Shaping a minibinder for an ArsR family regulator

The target is a DNA-binding transcriptional regulator of the ArsR family, from Sphingomonadaceae: MKNEMIAVVDRASAFLKALSGRSRFLLLCHLLDGEKSVGELARLTEARDTAVSQQLALLRREGMVAARRDGQMIFYTLASEEARQMLEAMYDLFYKQDAAEVQQVQEAIPA

The starting binder has 66 residues: SREERLRRVYWAVLRFEAYSFFLEAASADPGIPPLSPRNRRRAEERYREAAEEAEDEIEEFLEENQ

In silico complex, binder last:
């Protein structure tokens, strides 16, 4: 019983360590609207393909992203709905403050 | 189901820790935009709500498995 709770807390802590780098967090945020290749992610983050590939390997080990091969291309997506929902909430509050503020107020007002 | 309960606990704990992490990082990491006073208060409120939810989910899991 208590061992299961410890394991859950440890998994959550490991998940957050995978997000701790600014570059890794923003890389993941670019996956919110769909899967992307290493080249696309490198362009969006203004980083080298090799650096992006290394970060994606770490995120895959932690269960944050999944890879799909299509011919010569490798596409990455978020691995879980829980990761997606958490990333959306953090992005809206910490990166899209004005837009997130407006959206939150408007969603609280009945249509 | 036990697996669904553990998933709910995991999600609640993760959200609680994420709010704590990003609130701390927003004051220390230049890569994260400075929080407006309004958004800081909203994030702190979400942090407290997440803490309460995590405690509730843990308690409910323990009650179910006693």
């Amino acid at each position: 019983m208590k061992n299961e709770m410890i394991a859950v807390v440890d998994r959550a802590s490991a998940f957050l360590k995978a997000l701790s780098g600014r570059s890794r967090f923003l890389l993941l945020c670019h996956l919110l609207d769909g899967e992307k290749s290493v080249g696309e992610l490198a362009r969006l983050t203004e980083a080298r393909d090799t650096a992006v590939s290394q970060q994606l390997a770490l995120l895959r080990r932690e269960g944050m992203v999944a890879a799909r091969r299509d011919g010569q291309m490798i596409f990455y997506t978020l691995a879980s709905e829980e990761a997606r929902q958490m990333l959306e909430a953090m992005y809206d509050l910490f990166y899209k403050q004005d837009a997130a503020e407006v959206q939150q107020v408007q969603e609280a007002i009945p249509a | 189901s036990r697996e669904e309960r553990l998933r709910r606990v995991y999600w609640a704990v993760l959200r609680f820790e994420a709010y704590s992490f990003f609130l701390e990082a927003a004051s220390a990491d230049p890569g994260i935009p400075p929080l407006s006073p309004r958004n800081r208060r909203r994030a702190e409120e979400r942090y407290r709500e997440a803490a309460e939810e995590a405690e509730d989910e843990i308690e409910e899991f323990l009650e179910e498995n006693q």

The site is largely helical and nonpolar, including target M5, V8, A12, L16, M86, M90, L93 and F94, with acidic E4 and E82 available for salt bridges. The binder meets it with its first helix, a loop and parts of its second helix. All structures and changes in binding here are computed from modelled interfaces, not measured.

Problem. What do R2K, R15W, E17L and F21W, all in the first helix, do to the starting binder?

Solution. They are predicted to stabilize the complex. Unlike the unengaged arginine, W15 rests against target Q85, M86 and A89, while W21 keeps target S20 and adds M90. L17 offers target L16 a nonpolar partner, and K2 retains the salt bridge to target E4. Better hydrophobic coverage probably helps, though no mutation is isolated. This mutant becomes the working design.

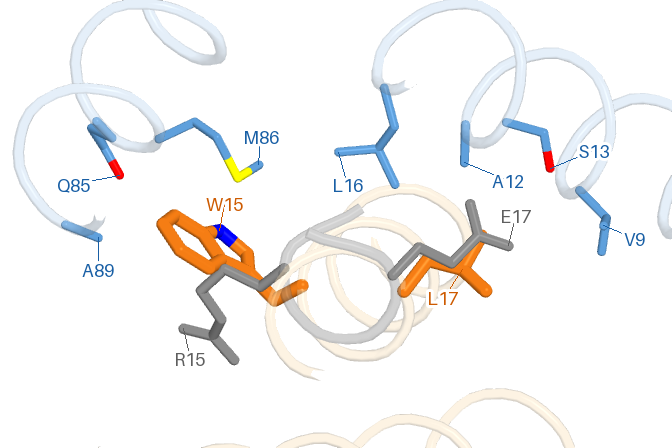
E17L and R15W appear with old side chains in gray, new ones in orange, and target residues including L16, Q85, M86 and A89 in blue. Here and below, any dashes link polar atoms that lie close in one sampled model; the text follows the consensus of the predictions, so the two can differ.

Problem. How does the working design respond to L14K in the first helix, L35M in the loop and L62Y in the second helix?

Solution. The mutations are predicted to destabilize the complex and are dropped. L14 lay among target A12, F15, L16, E82 and M86, L35 against target L93 and F94, and L62 against target M1. The mutant cannot be placed reliably, so the cause stays open.

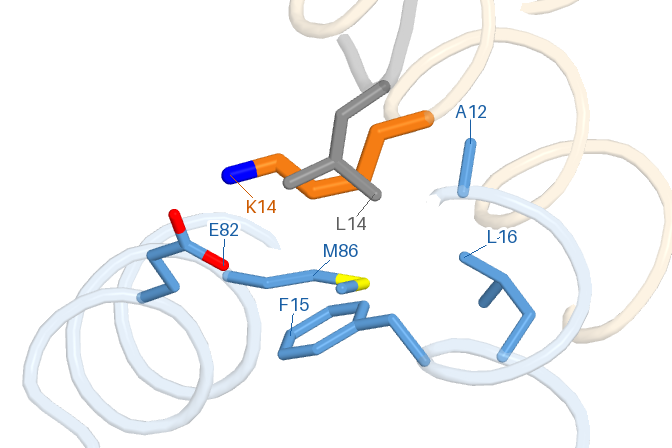
L14K is shown with target A12, F15, L16, E82 and M86.

Problem. What if L14K is paired with F22A in the same helix?

Solution. This pair is predicted to stabilize the complex and is kept. K14 holds only target A12 and F15. A22 retains target F94 but gives up M86, M90 and L93, while binder A18 gains target M90. Removing the bulky ring may let the helix settle differently.

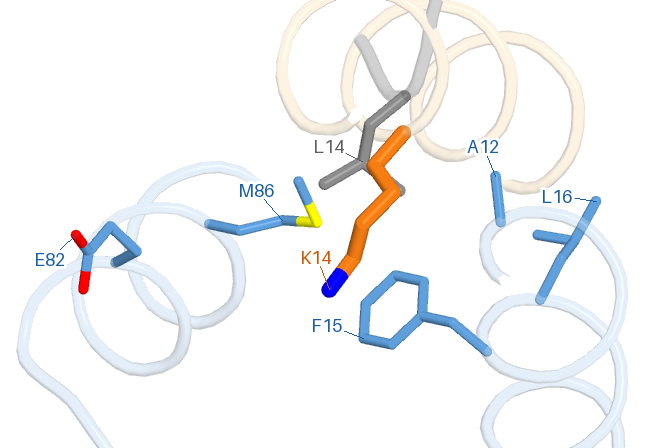
Target A12, F15, L16, E82 and M86 surround L14K.

Problem. What follows from R8A and V13L in the first helix, plus L35M?

Solution. The set is predicted to destabilize the complex greatly and is discarded. R8 had no lasting partner and V13 touched target A12, but no dependable structure reveals their replacements' contacts. L35M has now accompanied this uncertainty twice, making it a suspect.

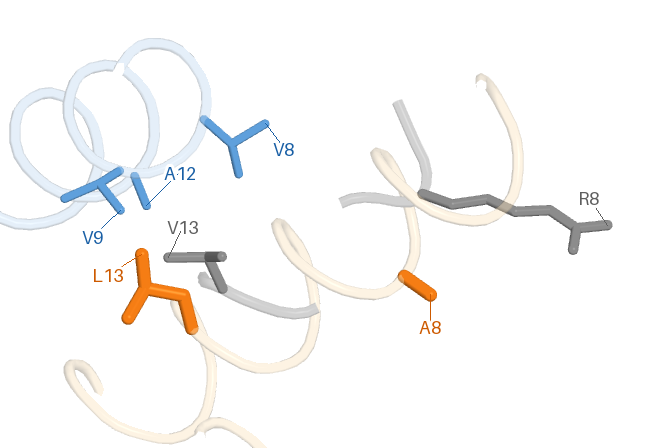
V13L and R8A are drawn with target V8, V9 and A12.

Problem. How do W11R and W21V in the first helix fare with P33W and S36H in the loop?

Solution. They are predicted to destabilize the complex severely and are not kept. W21 spanned target L16, S20, F25, M90 and F94, whereas valine holds none of them, a likely cause. R11 also loses target M86. New contacts from W33 to target R22 and F25, and a hydrogen bond from H36 to target Q97, apparently cannot compensate.

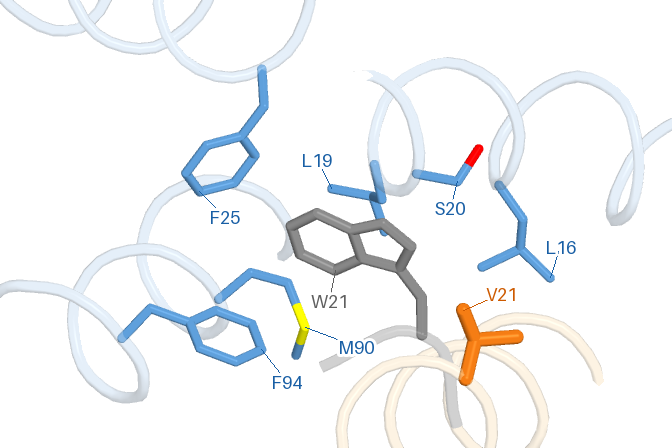
W21V is shown among target L16, S20, F25, M90 and F94.

Problem. What about Y10W and A22L in the first helix, P30R in the loop and N39Y in the second helix?

Solution. Strong destabilization is predicted, and the working design stands. Y10 touched target V8 and R11, A22 touched target F94, and N39 hydrogen-bonded to the backbone of target L93; P30 had no steady partner. Larger side chains may crowd these spots, but the mutant's placement is too uncertain to tell.

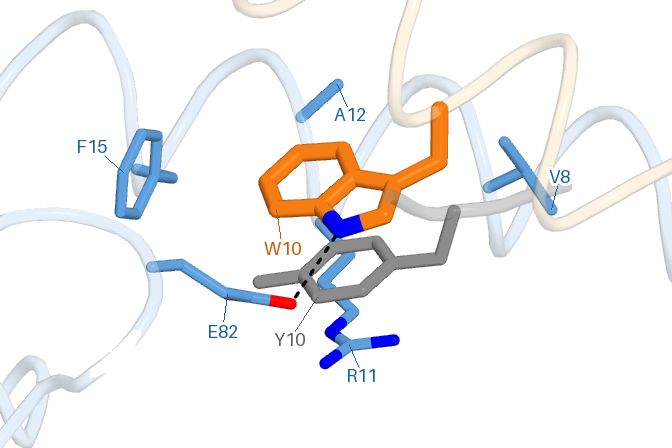
Y10W appears with target V8, R11, A12, F15 and E82.

Problem. What is the effect of V9I and A18G in the first helix?

Solution. Together they are predicted to destabilize the complex sharply and are set aside. I9 still meets target M5. A18 sat against target M86 and M90, whereas glycine only grazes target F15 and M90. Lost packing or a more flexible helix might matter in this combination.

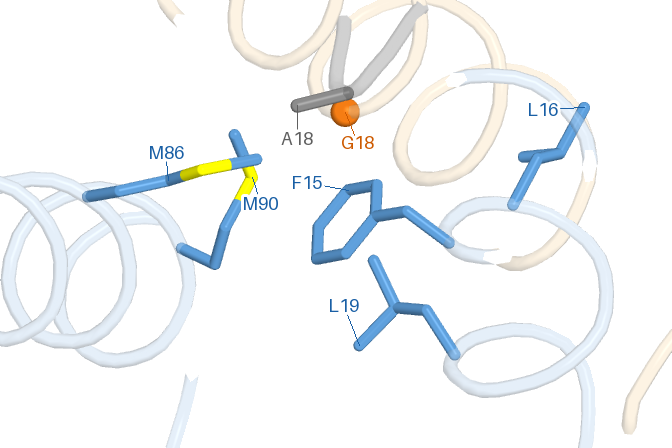
A18G is shown near target F15, M86 and M90.

Problem. And A18G combined with L62Y and the first-helix mutation A25L?

Solution. This combination is predicted to stabilize the complex and is carried forward. G18 again makes only faint contact, position 25 stays unengaged, and Y62 brushes target M5 in place of M1. These contacts do not explain the gain. Elsewhere, target E82 trades binder R7 and W11 for a hydrogen bond with Y10 and a salt bridge with K14, which may contribute. Glycine's effect seems to depend on context.

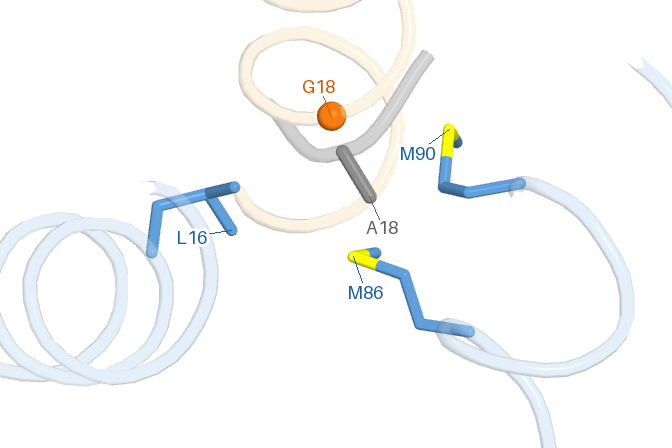
A18G is drawn beside target L16, M86 and M90.

Problem. What happens with L17I and G18I in the first helix and R38Y and I58L in the second?

Solution. The mutant is dropped, as it is predicted to destabilize the complex heavily. L17 contacted target A12, S13 and L16, I58 contacted target M5, and G18 and R38 made only glancing contacts. Isoleucine may be too large at 18, though no reliable structure confirms this.

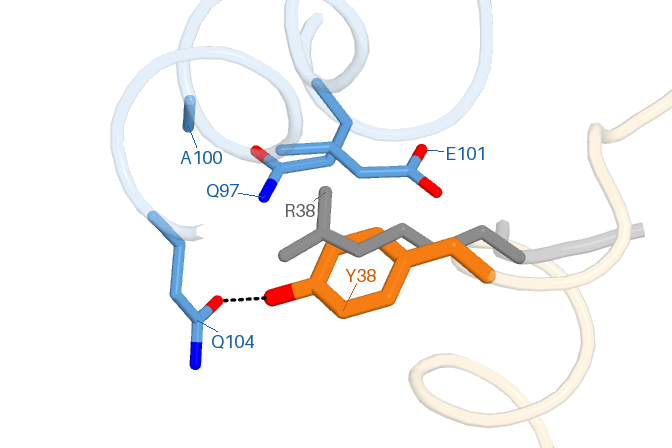
R38Y appears with target Q97, A100, E101 and Q104.

Problem. How do A22I and the second-helix mutation F61M perform?

Solution. They are predicted to destabilize the complex greatly and are rejected. Both gain partners: I22 adds target M90 and L93 to F94, and M61 adds target M1 to M5. However, binder Y19 loses target M90 and binder P33 loses target F94, suggesting that the added bulk displaces neighbours.

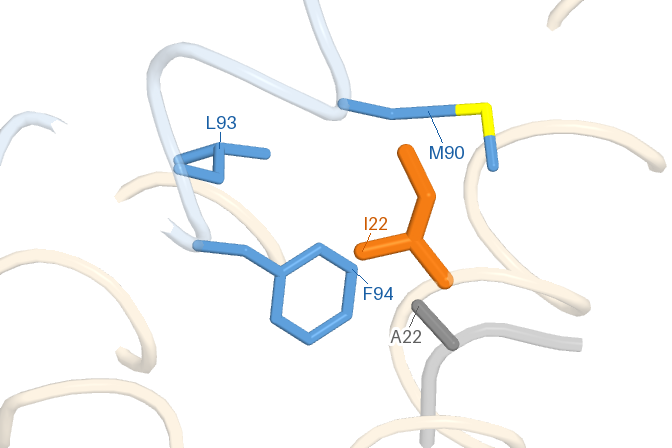
A22I is shown with target M90, L93 and F94.

Problem. What comes of V13S, P33D and R38M, spread over both helices and the loop?

Solution. A large destabilization is predicted, so none is adopted. V13 touched target A12, P33 lay against target F94 and Y95, and R38 skimmed the target helix around E101. No trustworthy arrangement emerges, but serine and aspartate plausibly suit their largely nonpolar surroundings poorly.

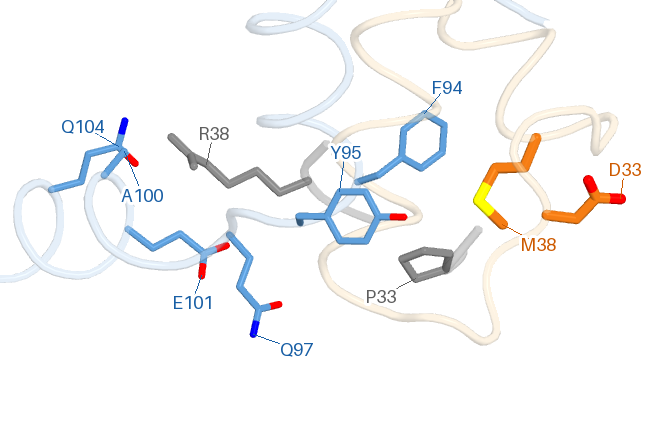
R38M and P33D are overlaid on the working design's pose, with target F94, Y95, Q97 and E101.

Problem. How does the first helix take K14A, W21F and A22V?

Solution. These are predicted to destabilize the complex strongly and are left behind. A14 cannot form the salt bridge to target E82, and binder Y10 loses its hydrogen bond there too. F21 no longer reaches target F94, while V22 adds target M90. Any of the three could contribute.

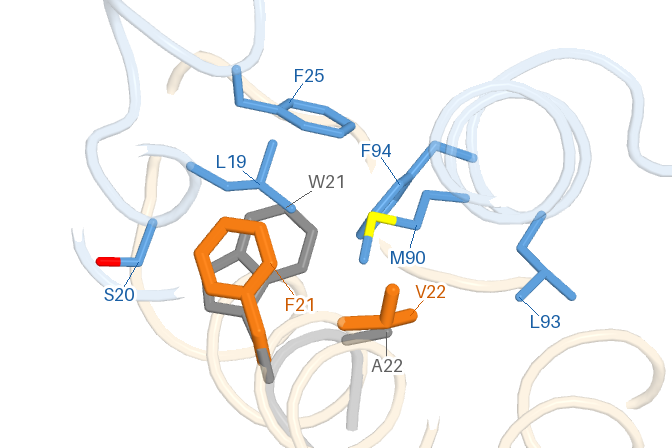
W21F and A22V are drawn with target S20, F25, M90 and F94.

Problem. What do V9I, W11R and V13L do in that helix?

Solution. They are predicted to stabilize the complex and join the working design. I9 keeps target M5 and V8, and L13 shifts from target A12 to V9. Position 11 has no steady partner before or after, so arginine may suit it as a solvent-facing residue. Each mutation appeared earlier in a rejected mutant, which shows the risk of judging one by its group.

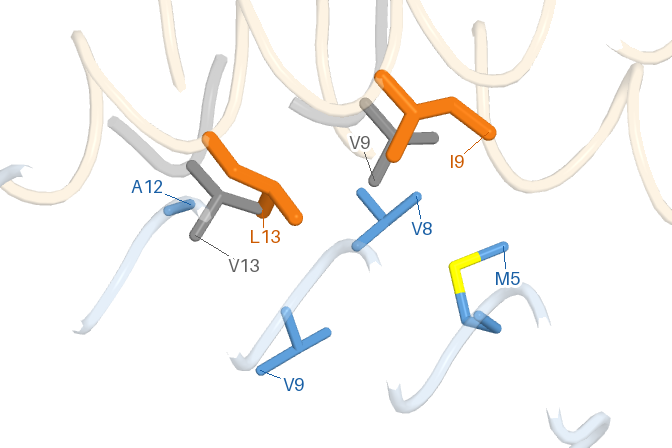
V9I and V13L appear with target M5, V8, V9 and A12.

Problem. What results from R11M and K14A with the loop mutation D29Q?

Solution. The trio is predicted to destabilize the complex severely and is discarded. M11 gains contact with target E82, and Q29 replaces faint contacts with hydrogen bonds to the backbone of target S20 and R22. A14 touches target F15 and M86 but loses the E82 salt bridge, which may outweigh those gains.

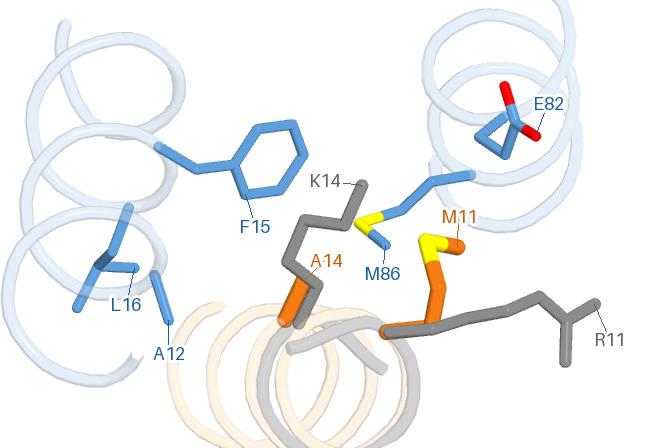
K14A and R11M are shown with target F15, E82 and M86.

Problem. How do K2N and K14V fare alongside G31E in the loop?

Solution. They are predicted to destabilize the complex, leaving the working design unchanged. V14 gains packing against target M86, and E31 adds a hydrogen bond to target S23. Yet the salt bridges to target E4 and E82 both disappear, again pointing to the value of the lysines' charge.

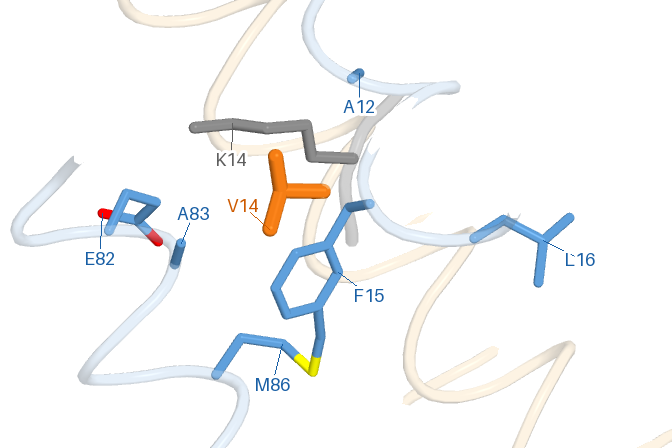
K14V is drawn among target A12, F15, E82 and M86.

Problem. What about L17D, D29F and I58V, one in each segment of the binder?

Solution. They are predicted to destabilize the complex greatly and are not retained. L17 covered target A12 and L16, D29 grazed target R22 and S23, and I58 met target M5. Placing a charge on the nonpolar patch at 17 is a plausible cost, although the model finds no convincing way to seat this mutant.

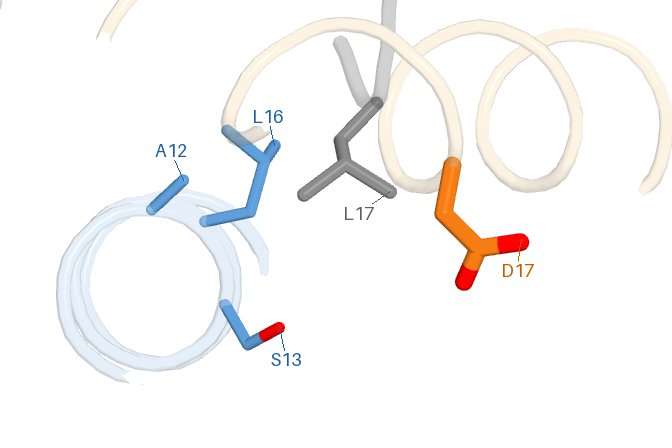
L17D is overlaid on the working design's pose, with target A12, S13 and L16.

The best design carries R2K, V9I, W11R, V13L, L14K, R15W, E17L, A18G, F21W, F22A, A25L and L62Y. Its interface is confidently modelled, and its complex is predicted to be far more stable than the starting one.

Its sequence is: SKEERLRRIYRALKWFLGYSWALELASADPGIPPLSPRNRRRAEERYREAAEEAEDEIEEFYEENQ

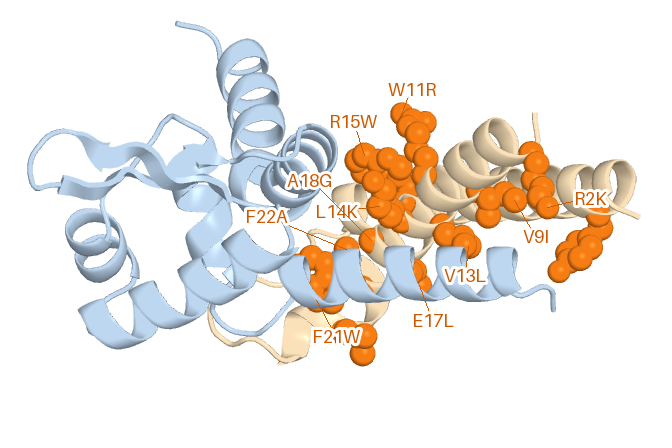
The final complex shows the target in pale blue and the binder in pale orange, with mutated side chains as orange spheres.

For this target, the predictions favor a first helix with a broad nonpolar face: aliphatic residues at 9, 13 and 17 against target M5, V8, V9, A12 and L16, tryptophan at 15 against target M86 and A89, and tryptophan at 21 reaching target F25, M90 and F94. They favor lysines at 2 and 14 opposite target E4 and E82, and a small alanine at 22. Binder P33, L35 and N39 hold target L93 to Y95 through nonpolar packing and a hydrogen bond to the backbone, while binder I58 and F61 cover target M5.

The predictions argue against shrinking binder position 21, enlarging 22, removing the charge at 14, using methionine at 35, or putting polar side chains at 13, 17 and 33. Because every mutant combines mutations, each preference remains an inference.